# Binding along a strand of a dienelactone hydrolase domain

A phenylalanine on an open β-strand marks this site on a dienelactone hydrolase domain-containing protein from an Actinomycetes bacterium. A 93-residue minibinder pairs its fourth strand with that edge. All structures and binding outcomes here are computational estimates, not measurements.

Target: MGVTGFCMGGGLALLLGATSPQVRAVSAFYPAMPWADYQPEWSAYAGKVAAIHTSEGDGGSAAEPIREVAEAIGQAGGTVELFDYAGTQHAFVNDHRPEVFDAPSAQLALSRTVEEFRSALLS

Starting binder: GNKYQDAIKNRLLALFKELEKAAGMEVLSLEPTDNEYVFILRFRFKGKEQKIHVDHAGLKVVFNDSPYPDDDGLFFFSKEQLKRFEKELEAAQ

Predicted complex (target, then binder):
């Protein structure tokens, strides 16, 4: 199966990829990483796919926690992609919050998620 | 119905129980909402209670529309759900 998560749910999605054999693809949006004190078995990502969609306001793909997770997944033999969205803030996909919702970036990120899951799950 | 939702709930709880062991969190409940596709997961992490909406139909990704106002969300996709939504995405063009 695939898992997509947003904010805290983005962090949970990444951890589910590290814990569940059923999870083969992860798409994490501006993941909040409150679990910095925990070290999941990143080796579980071998042969799995992850995408991380970062907001500019959170520091983008250059943010240290994001780079560390992406490096760990790649070292484990997983495929990982990092995406930046210019001009965006945290929660830019939430269409209930007009102050941060960015329709073009949200559409692009969700289309990339569908493409990731097609490639990983429907082959 | 209720048997279908119970089956999905039990599968999701099994996944969260594995995460509970790996992440040092405590799963408190997974409760239905007025949306048949959405549950609320309640859990404790470092002494704090948290909640997150869990969408097992992928409504946000397919329709770019959330059935809930919160920023936090977790969505699950099976191969069958993705095949169904592939047809809907094509029709939306």
């Amino acid at each position: 199966m695939g898992v997509t998560g947003f904010c805290m749910g983005g962090g949970l999605a990444l951890l589910l990829g590290a814990t569940s054999p059923q999870v083969r693809a992860v798409s994490a949006f501006y993941p909040a990483m409150p679990w910095a004190d925990y070290q999941p078995e990143w080796s579980a990502y071998a042969g799995k796919v992850a995408a991380i969609h970062t907001s500019e306001g959170d520091g983008g793909s250059a943010a240290e926690p994001i780079r560390e997770v992406a490096e760990a997944i790649g070292q484990a033999g997983g495929t990982v992609e990092l995406f930046d969205y210019a001009g965006t803030q945290h929660a830019f996909v939430n269409d209930h919050r007009p102050e941060v919702f960015d329709a073009p970036s949200a559409q692009l990120a969700l289309s990339r998620t569908v493409e990731e899951f097609r490639s990983a799950l429907l082959s | 119905g209720n048997k279908y939702q119970d089956a999905i709930k039990n599968r999701l709880l099994a996944l969260f129980k594995e995460l509970e062991k790996a992440a040092g969190m405590e799963v408190l409940s997974l409760e239905p909402t007025d949306n048949e596709y959405v549950f609320i997961l309640r859990f404790r992490f470092k002494g704090k209670e948290q909640k997150i909406h869990v969408d097992h139909a992928g409504l946000k990704v397919v329709f770019n529309d959330s059935p809930y106002p919160d920023d936090d969300g977790l969505f699950f996709f099976s191969k069958e759900q993705l095949k169904r939504f592939e047809k809907e995405l094509e029709a939306a063009q």

Each variant makes substitutions in the running best binder and is compared with it. Substitutions carry forward only where stated.

## The paired strand and its approach loop

What follows from Asn64→Asp with Phe76→Glu? Loop residue Asn64 touches target Leu110, while strand residue Phe76 lies against target Met1, Val3 and Leu16.

Prediction: The pair is strongly disfavored by the calculation. The binder shifts and loses loop hydrogen bonds, with Glu76 meeting target Asn94 and Asp64 grazing target Phe6. A charge probably suits that nonpolar patch poorly, though either substitution could contribute.

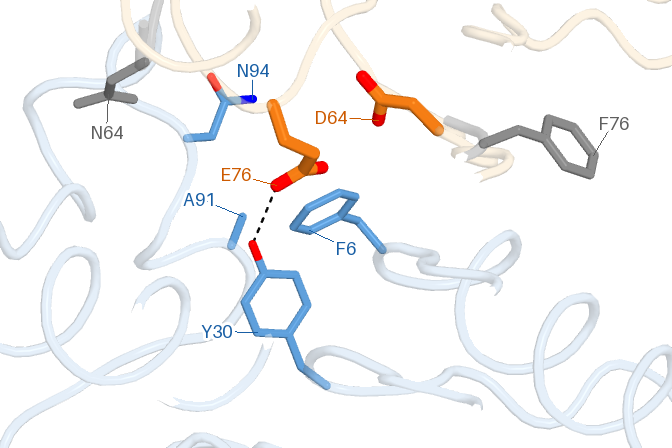
Phe76→Glu and Asn64→Asp, with the old binder overlaid on the new pose, old side chains gray, new ones orange, and target Phe6, Tyr30, Ala91 and Asn94 blue. Each close-up shows one of several predicted models, with close polar atoms joined by dashes; a bond that most other predictions lack is treated as absent in the text.

How does Asp65→Asn fare, given that this loop aspartate sits near target Asp95?

Prediction: It is expected to make little difference. Asn65 only brushes Asp95, so the repulsion it removes may be minor.

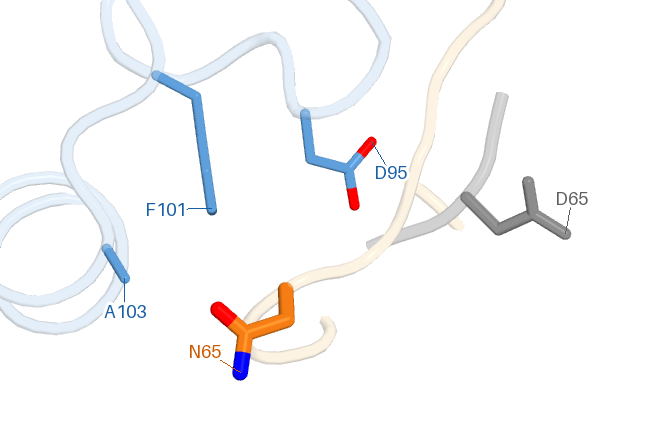
Asp65→Asn near target Asp95, Phe101 and Ala103, with the poses overlaid.

What about Gln50→Met with Phe75→Leu? Gln50, on the third strand, touches target Met8. Phe75, on the fourth, covers target Thr4 and Phe6.

Prediction: The pair is predicted to be harmless, without benefit. Met50 still meets Met8, and Leu75 keeps its Phe6 contact and backbone hydrogen bond to Thr4, though it no longer packs against Thr4. The preserved strand pairing may explain the tolerance.

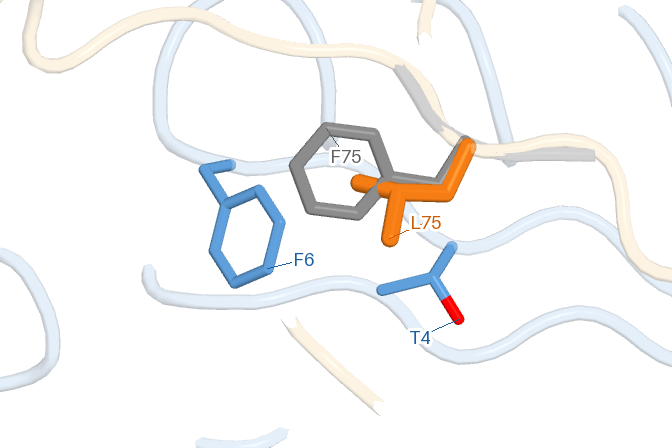
Phe75→Leu beside target Thr4 and Phe6.

What does Phe75→Leu do alone, over the same two target residues?

Prediction: The predicted effect is neutral. Leucine again keeps the backbone bond and touches target Phe6, suggesting that a ring is dispensable here.

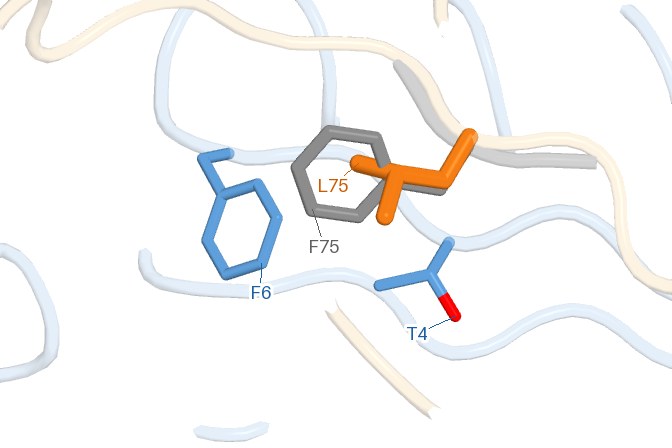
Phe75→Leu with target Thr4 and Phe6.

How do Asp72→Ser and Phe77→Leu fare together? Loop residue Asp72 touches target Cys7 and Met8, hydrogen-bonding to the latter's backbone. Strand residue Phe77 contacts target Gly2, Thr4 and Phe117.

Prediction: They are expected to help, and both enter the running best. Ser72 touches only Met8, while Leu77 keeps the Phe117 contact and a backbone bond to Gly2. Fewer contacts do not explain a gain. Serine may cost less to bury than aspartate, but neither substitution is isolated.

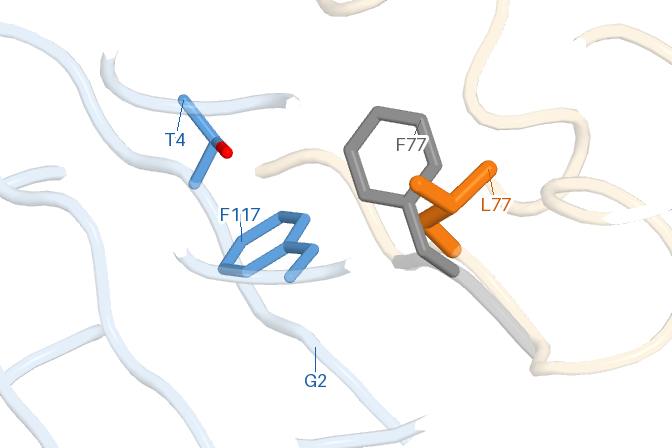
Phe77→Leu near target Gly2, Thr4 and Phe117.

What does Asp65→Asn do in this background, where Asp65 has no consistent target partner?

Prediction: It is predicted to strengthen binding and is carried forward. Asn65 also lacks a steady partner, so direct contacts offer no explanation. A substitution's effect can apparently depend on the surrounding sequence.

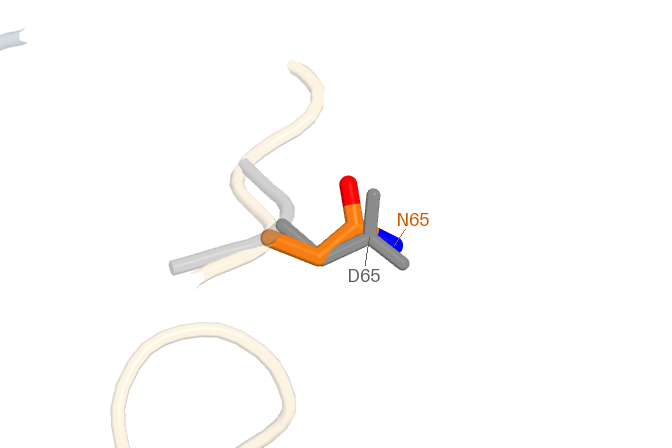
Asp65→Asn, with no target residue close enough to draw.

## The flanking helices, loop and strands

What follows from Leu77→Ala with Glu86→Asp? Leu77 pairs through its backbone with target Gly2, and Glu86, on the third helix, forms a salt bridge with target Arg118.

Prediction: The predicted effect is negative. Both interactions survive, and Ala77 touches target Phe117. Shorter side chains may fit less snugly, but the contacts single out neither substitution.

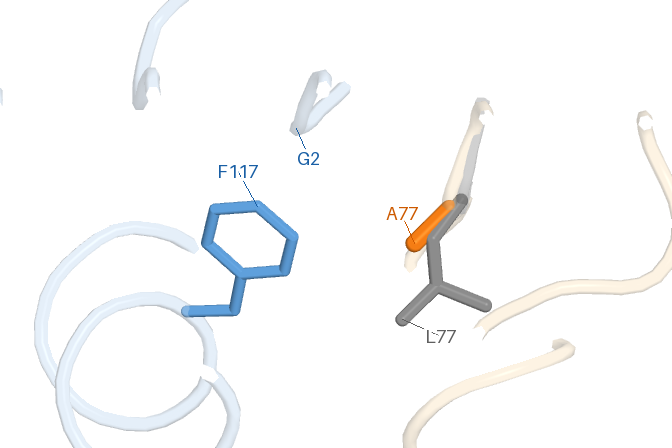
Leu77→Ala beside target Gly2 and Phe117.

How does Ala23→Ser fare on the first helix, where alanine lightly touches target Leu15 and Tyr38?

Prediction: It is expected to hurt. Ser23 rests against Tyr38, but binder Val61 loses target Thr4, Thr113 and Phe117. The added hydroxyl may alter how the binder sits.

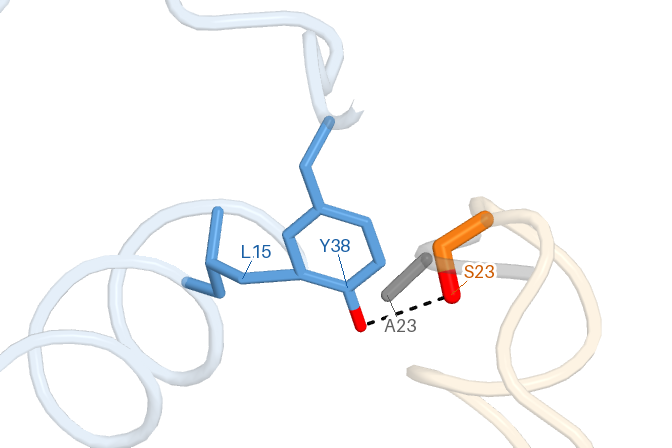
Ala23→Ser near target Leu15 and Tyr38.

What about the loop pair Tyr68→Thr and Asp71→Asn? Tyr68 grazes target His96. Asp71 touches target Ala91, hydrogen-bonds to target Asn94 and forms a salt bridge with target Arg97.

Prediction: Binding is predicted to weaken greatly. Thr68 makes only glancing contacts. Asn71 hydrogen-bonds to Arg97, but the salt bridge and Asn94 bond disappear. Losing the charge pair is a plausible cause, although Thr68 may contribute.

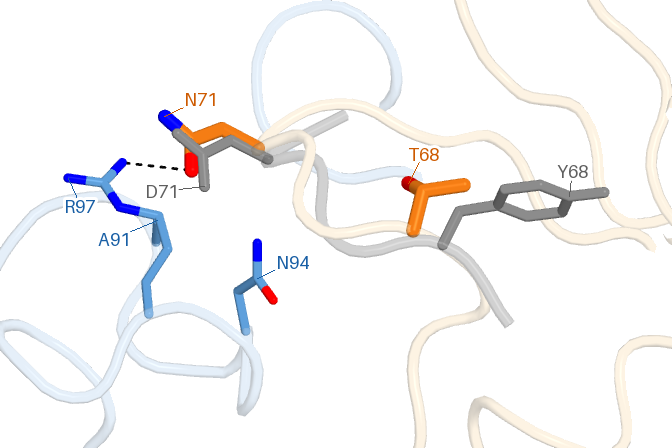
Asp71→Asn and Tyr68→Thr with target Ala91, Asn94 and Arg97.

What happens with Asn64→Leu, at the loop position resting on target Leu110?

Prediction: The calculation strongly disfavors it. Leu64 leaves Leu110 and merely skims target Asp95, while binder Val61 loses target Thr4 and Thr113. Asparagine may support a loop shape that leucine does not.

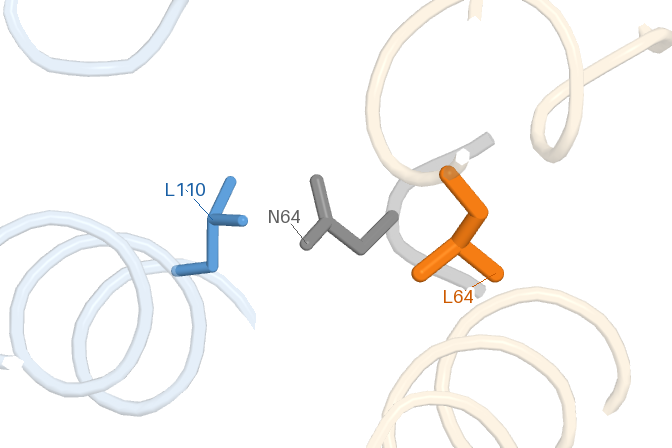
Asn64→Leu beside target Leu110.

How do Ile52→Val and Glu86→Asp fare? Ile52, on the third strand, brushes target Gly9 and Leu12, while Glu86 lies against target Arg118 and pairs with its charge.

Prediction: The variant is predicted to be harmful. Val52 contacts target Met8 and Leu12, and Asp86 keeps the salt bridge but loses the packing. Both variants containing Asp86 are disfavored, hinting that glutamate's reach matters, though neither tests it alone.

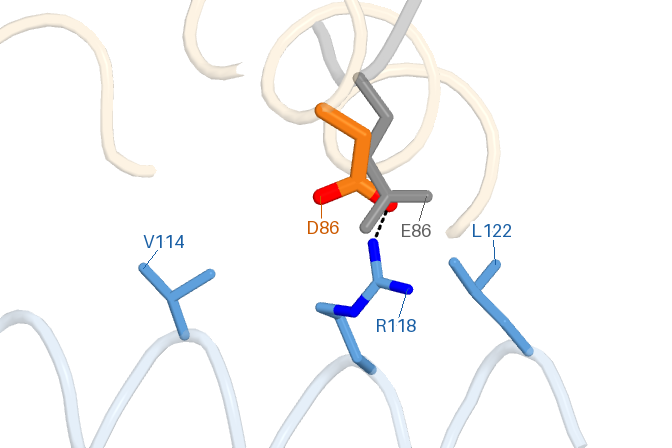
Glu86→Asp near target Val114, Arg118 and Leu122.

What does Phe75→Leu do now that the ring packs only against target Phe6?

Prediction: It is favored by the calculation and joins the running best. Leu75 contacts both target Thr4 and Phe6 and keeps its backbone bond. Since it is neutral in the starting binder, the intervening substitutions may let leucine settle better.

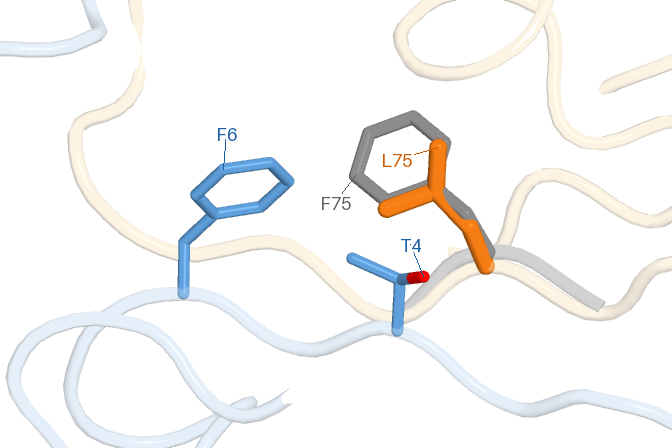
Phe75→Leu alongside target Thr4 and Phe6.

## The helices and outer loops

What follows from Arg11→Glu, where the first helix just reaches target Met1 and Gln22?

Prediction: The predicted effect is large and negative. Glu11 makes the same faint contacts, but binder Lys60 loses its hold on target Val93, Asp95 and Leu110. Local contacts do not explain this, so the charge reversal may act indirectly.

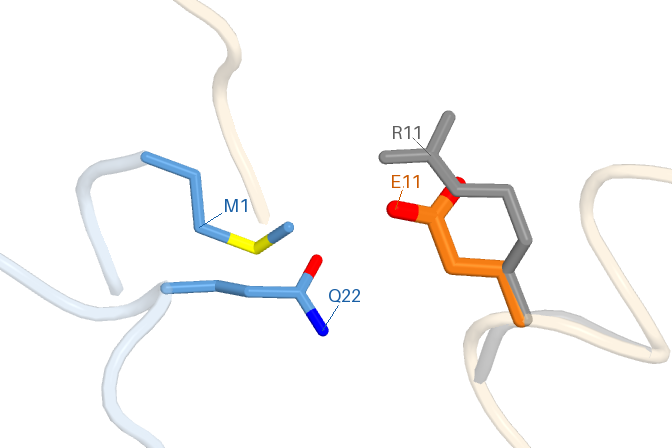
Arg11→Glu near target Met1 and Gln22.

What about Lys79→Pro with Leu82→Phe in the third helix? Lys79 touches target Leu121 and Leu122, and Leu82 meets target Phe117, Arg118 and Leu122.

Prediction: The pair is expected to hurt badly. Phe82 adds target Val114 and Leu121, but Pro79 scarcely reaches its partners, and binder Lys60 loses the same three contacts. Proline may disturb the helix, or the larger ring may wedge the surfaces apart.

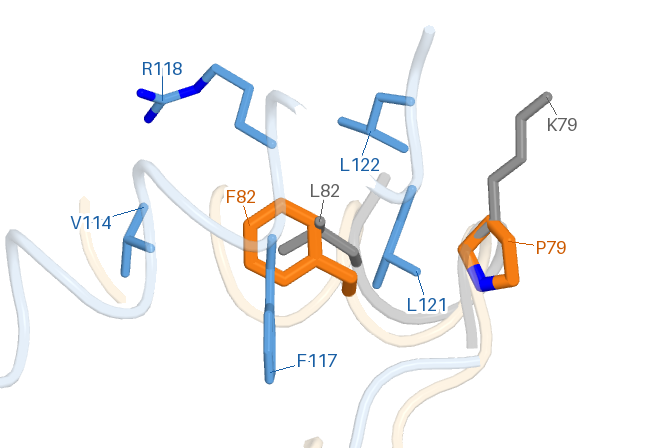
Leu82→Phe and Lys79→Pro with target Val114, Phe117, Arg118, Leu121 and Leu122.

How does Asn64→Leu fare when the asparagine only grazes target Asp95 and Leu110?

Prediction: It is predicted to weaken binding. Leu64 skims target Asp95 and Phe101, and binder Lys60 again loses those contacts. The result fits a role for asparagine in shaping the loop.

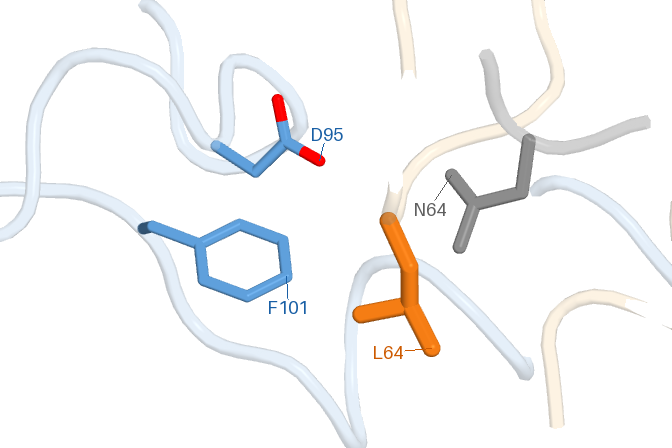
Asn64→Leu near target Asp95 and Phe101, with the poses overlaid.

What does Leu15→Lys do on the first helix, where leucine rests against target Met1?

Prediction: It is predicted to be very harmful. Lys15 keeps that contact and adds hydrogen bonds to target Ser20 and Gln22, while binder Lys60 loses its polar links. The new bonds may not repay the cost of putting a charge in a nonpolar position.

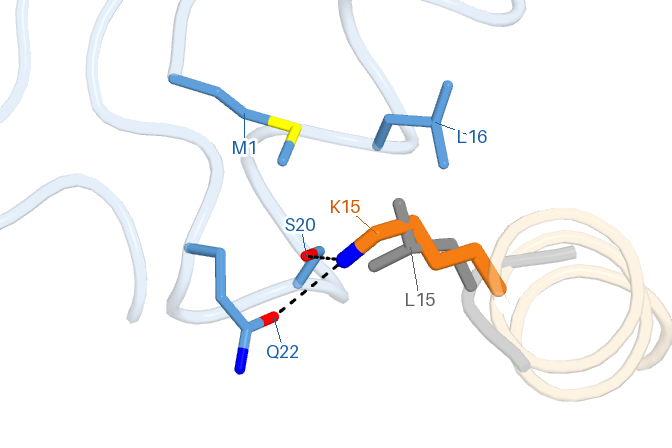
Leu15→Lys among target Met1, Leu16, Ser20 and Gln22.

What happens with Asn35→Asp, at a loop position without a lasting target contact?

Prediction: It is heavily disfavored by the calculation. Asp35 has no steady partner either, leaving the result unexplained. Binder Lys60 loses contacts once more, but that recurs across such different substitutions that it may be a symptom rather than a cause.

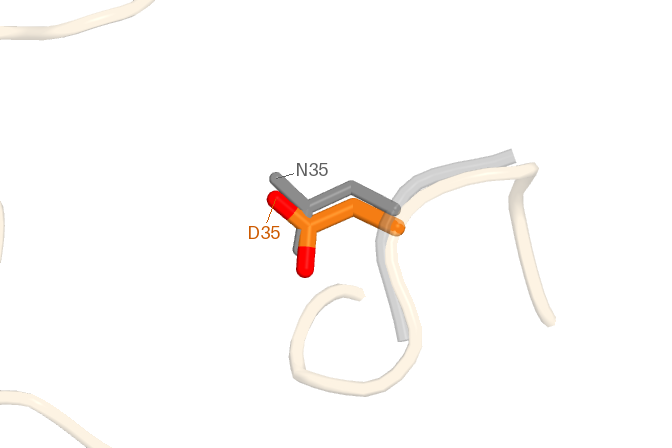
Asn35→Asp, with no target residue near enough to show.

## The whole interface

The overall best design carries Asp65→Asn, Asp72→Ser, Phe75→Leu and Phe77→Leu. The calculation strongly favors it over the start and models its interface with confidence.

Final binder: GNKYQDAIKNRLLALFKELEKAAGMEVLSLEPTDNEYVFILRFRFKGKEQKIHVDHAGLKVVFNNSPYPDDSGLLFLSKEQLKRFEKELEAAQ

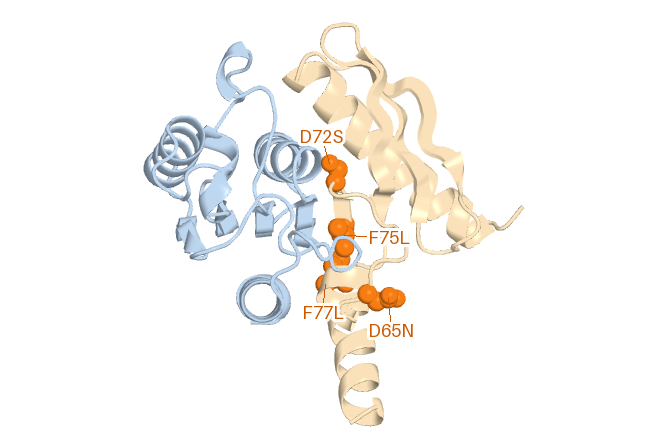
The final complex, with the target pale blue, the binder pale orange and side chains that differ from the start as orange spheres.

The predictions favor a binder strand whose positions 73, 75 and 77 make backbone bonds with target Phe6, Thr4 and Gly2. Its side chains are nonpolar: Leu74 and Phe76 cover the patch around target Leu16, and leucine suffices at 75 and 77. Binder Leu15, Leu19, Phe43, Val61 and Leu82 extend the packing on either side.

Around this core, the favored design pairs binder Asp71 with target Arg97, binder Lys60 with target Asp95, binder Glu86 with target Arg118, and binder Lys46 with target Asp37. It has neutral polar residues at loop positions 64, 65 and 72.

The predictions argue against lysine at binder position 15, serine at 23, leucine at 64, and acids at 11 or 35, even though these last two make little or no contact. Paired substitutions suggest, less certainly, avoiding a charge at 76, neutralizing 71, trimming 77 to alanine or 86 to aspartate, and combining proline at 79 with phenylalanine at 82.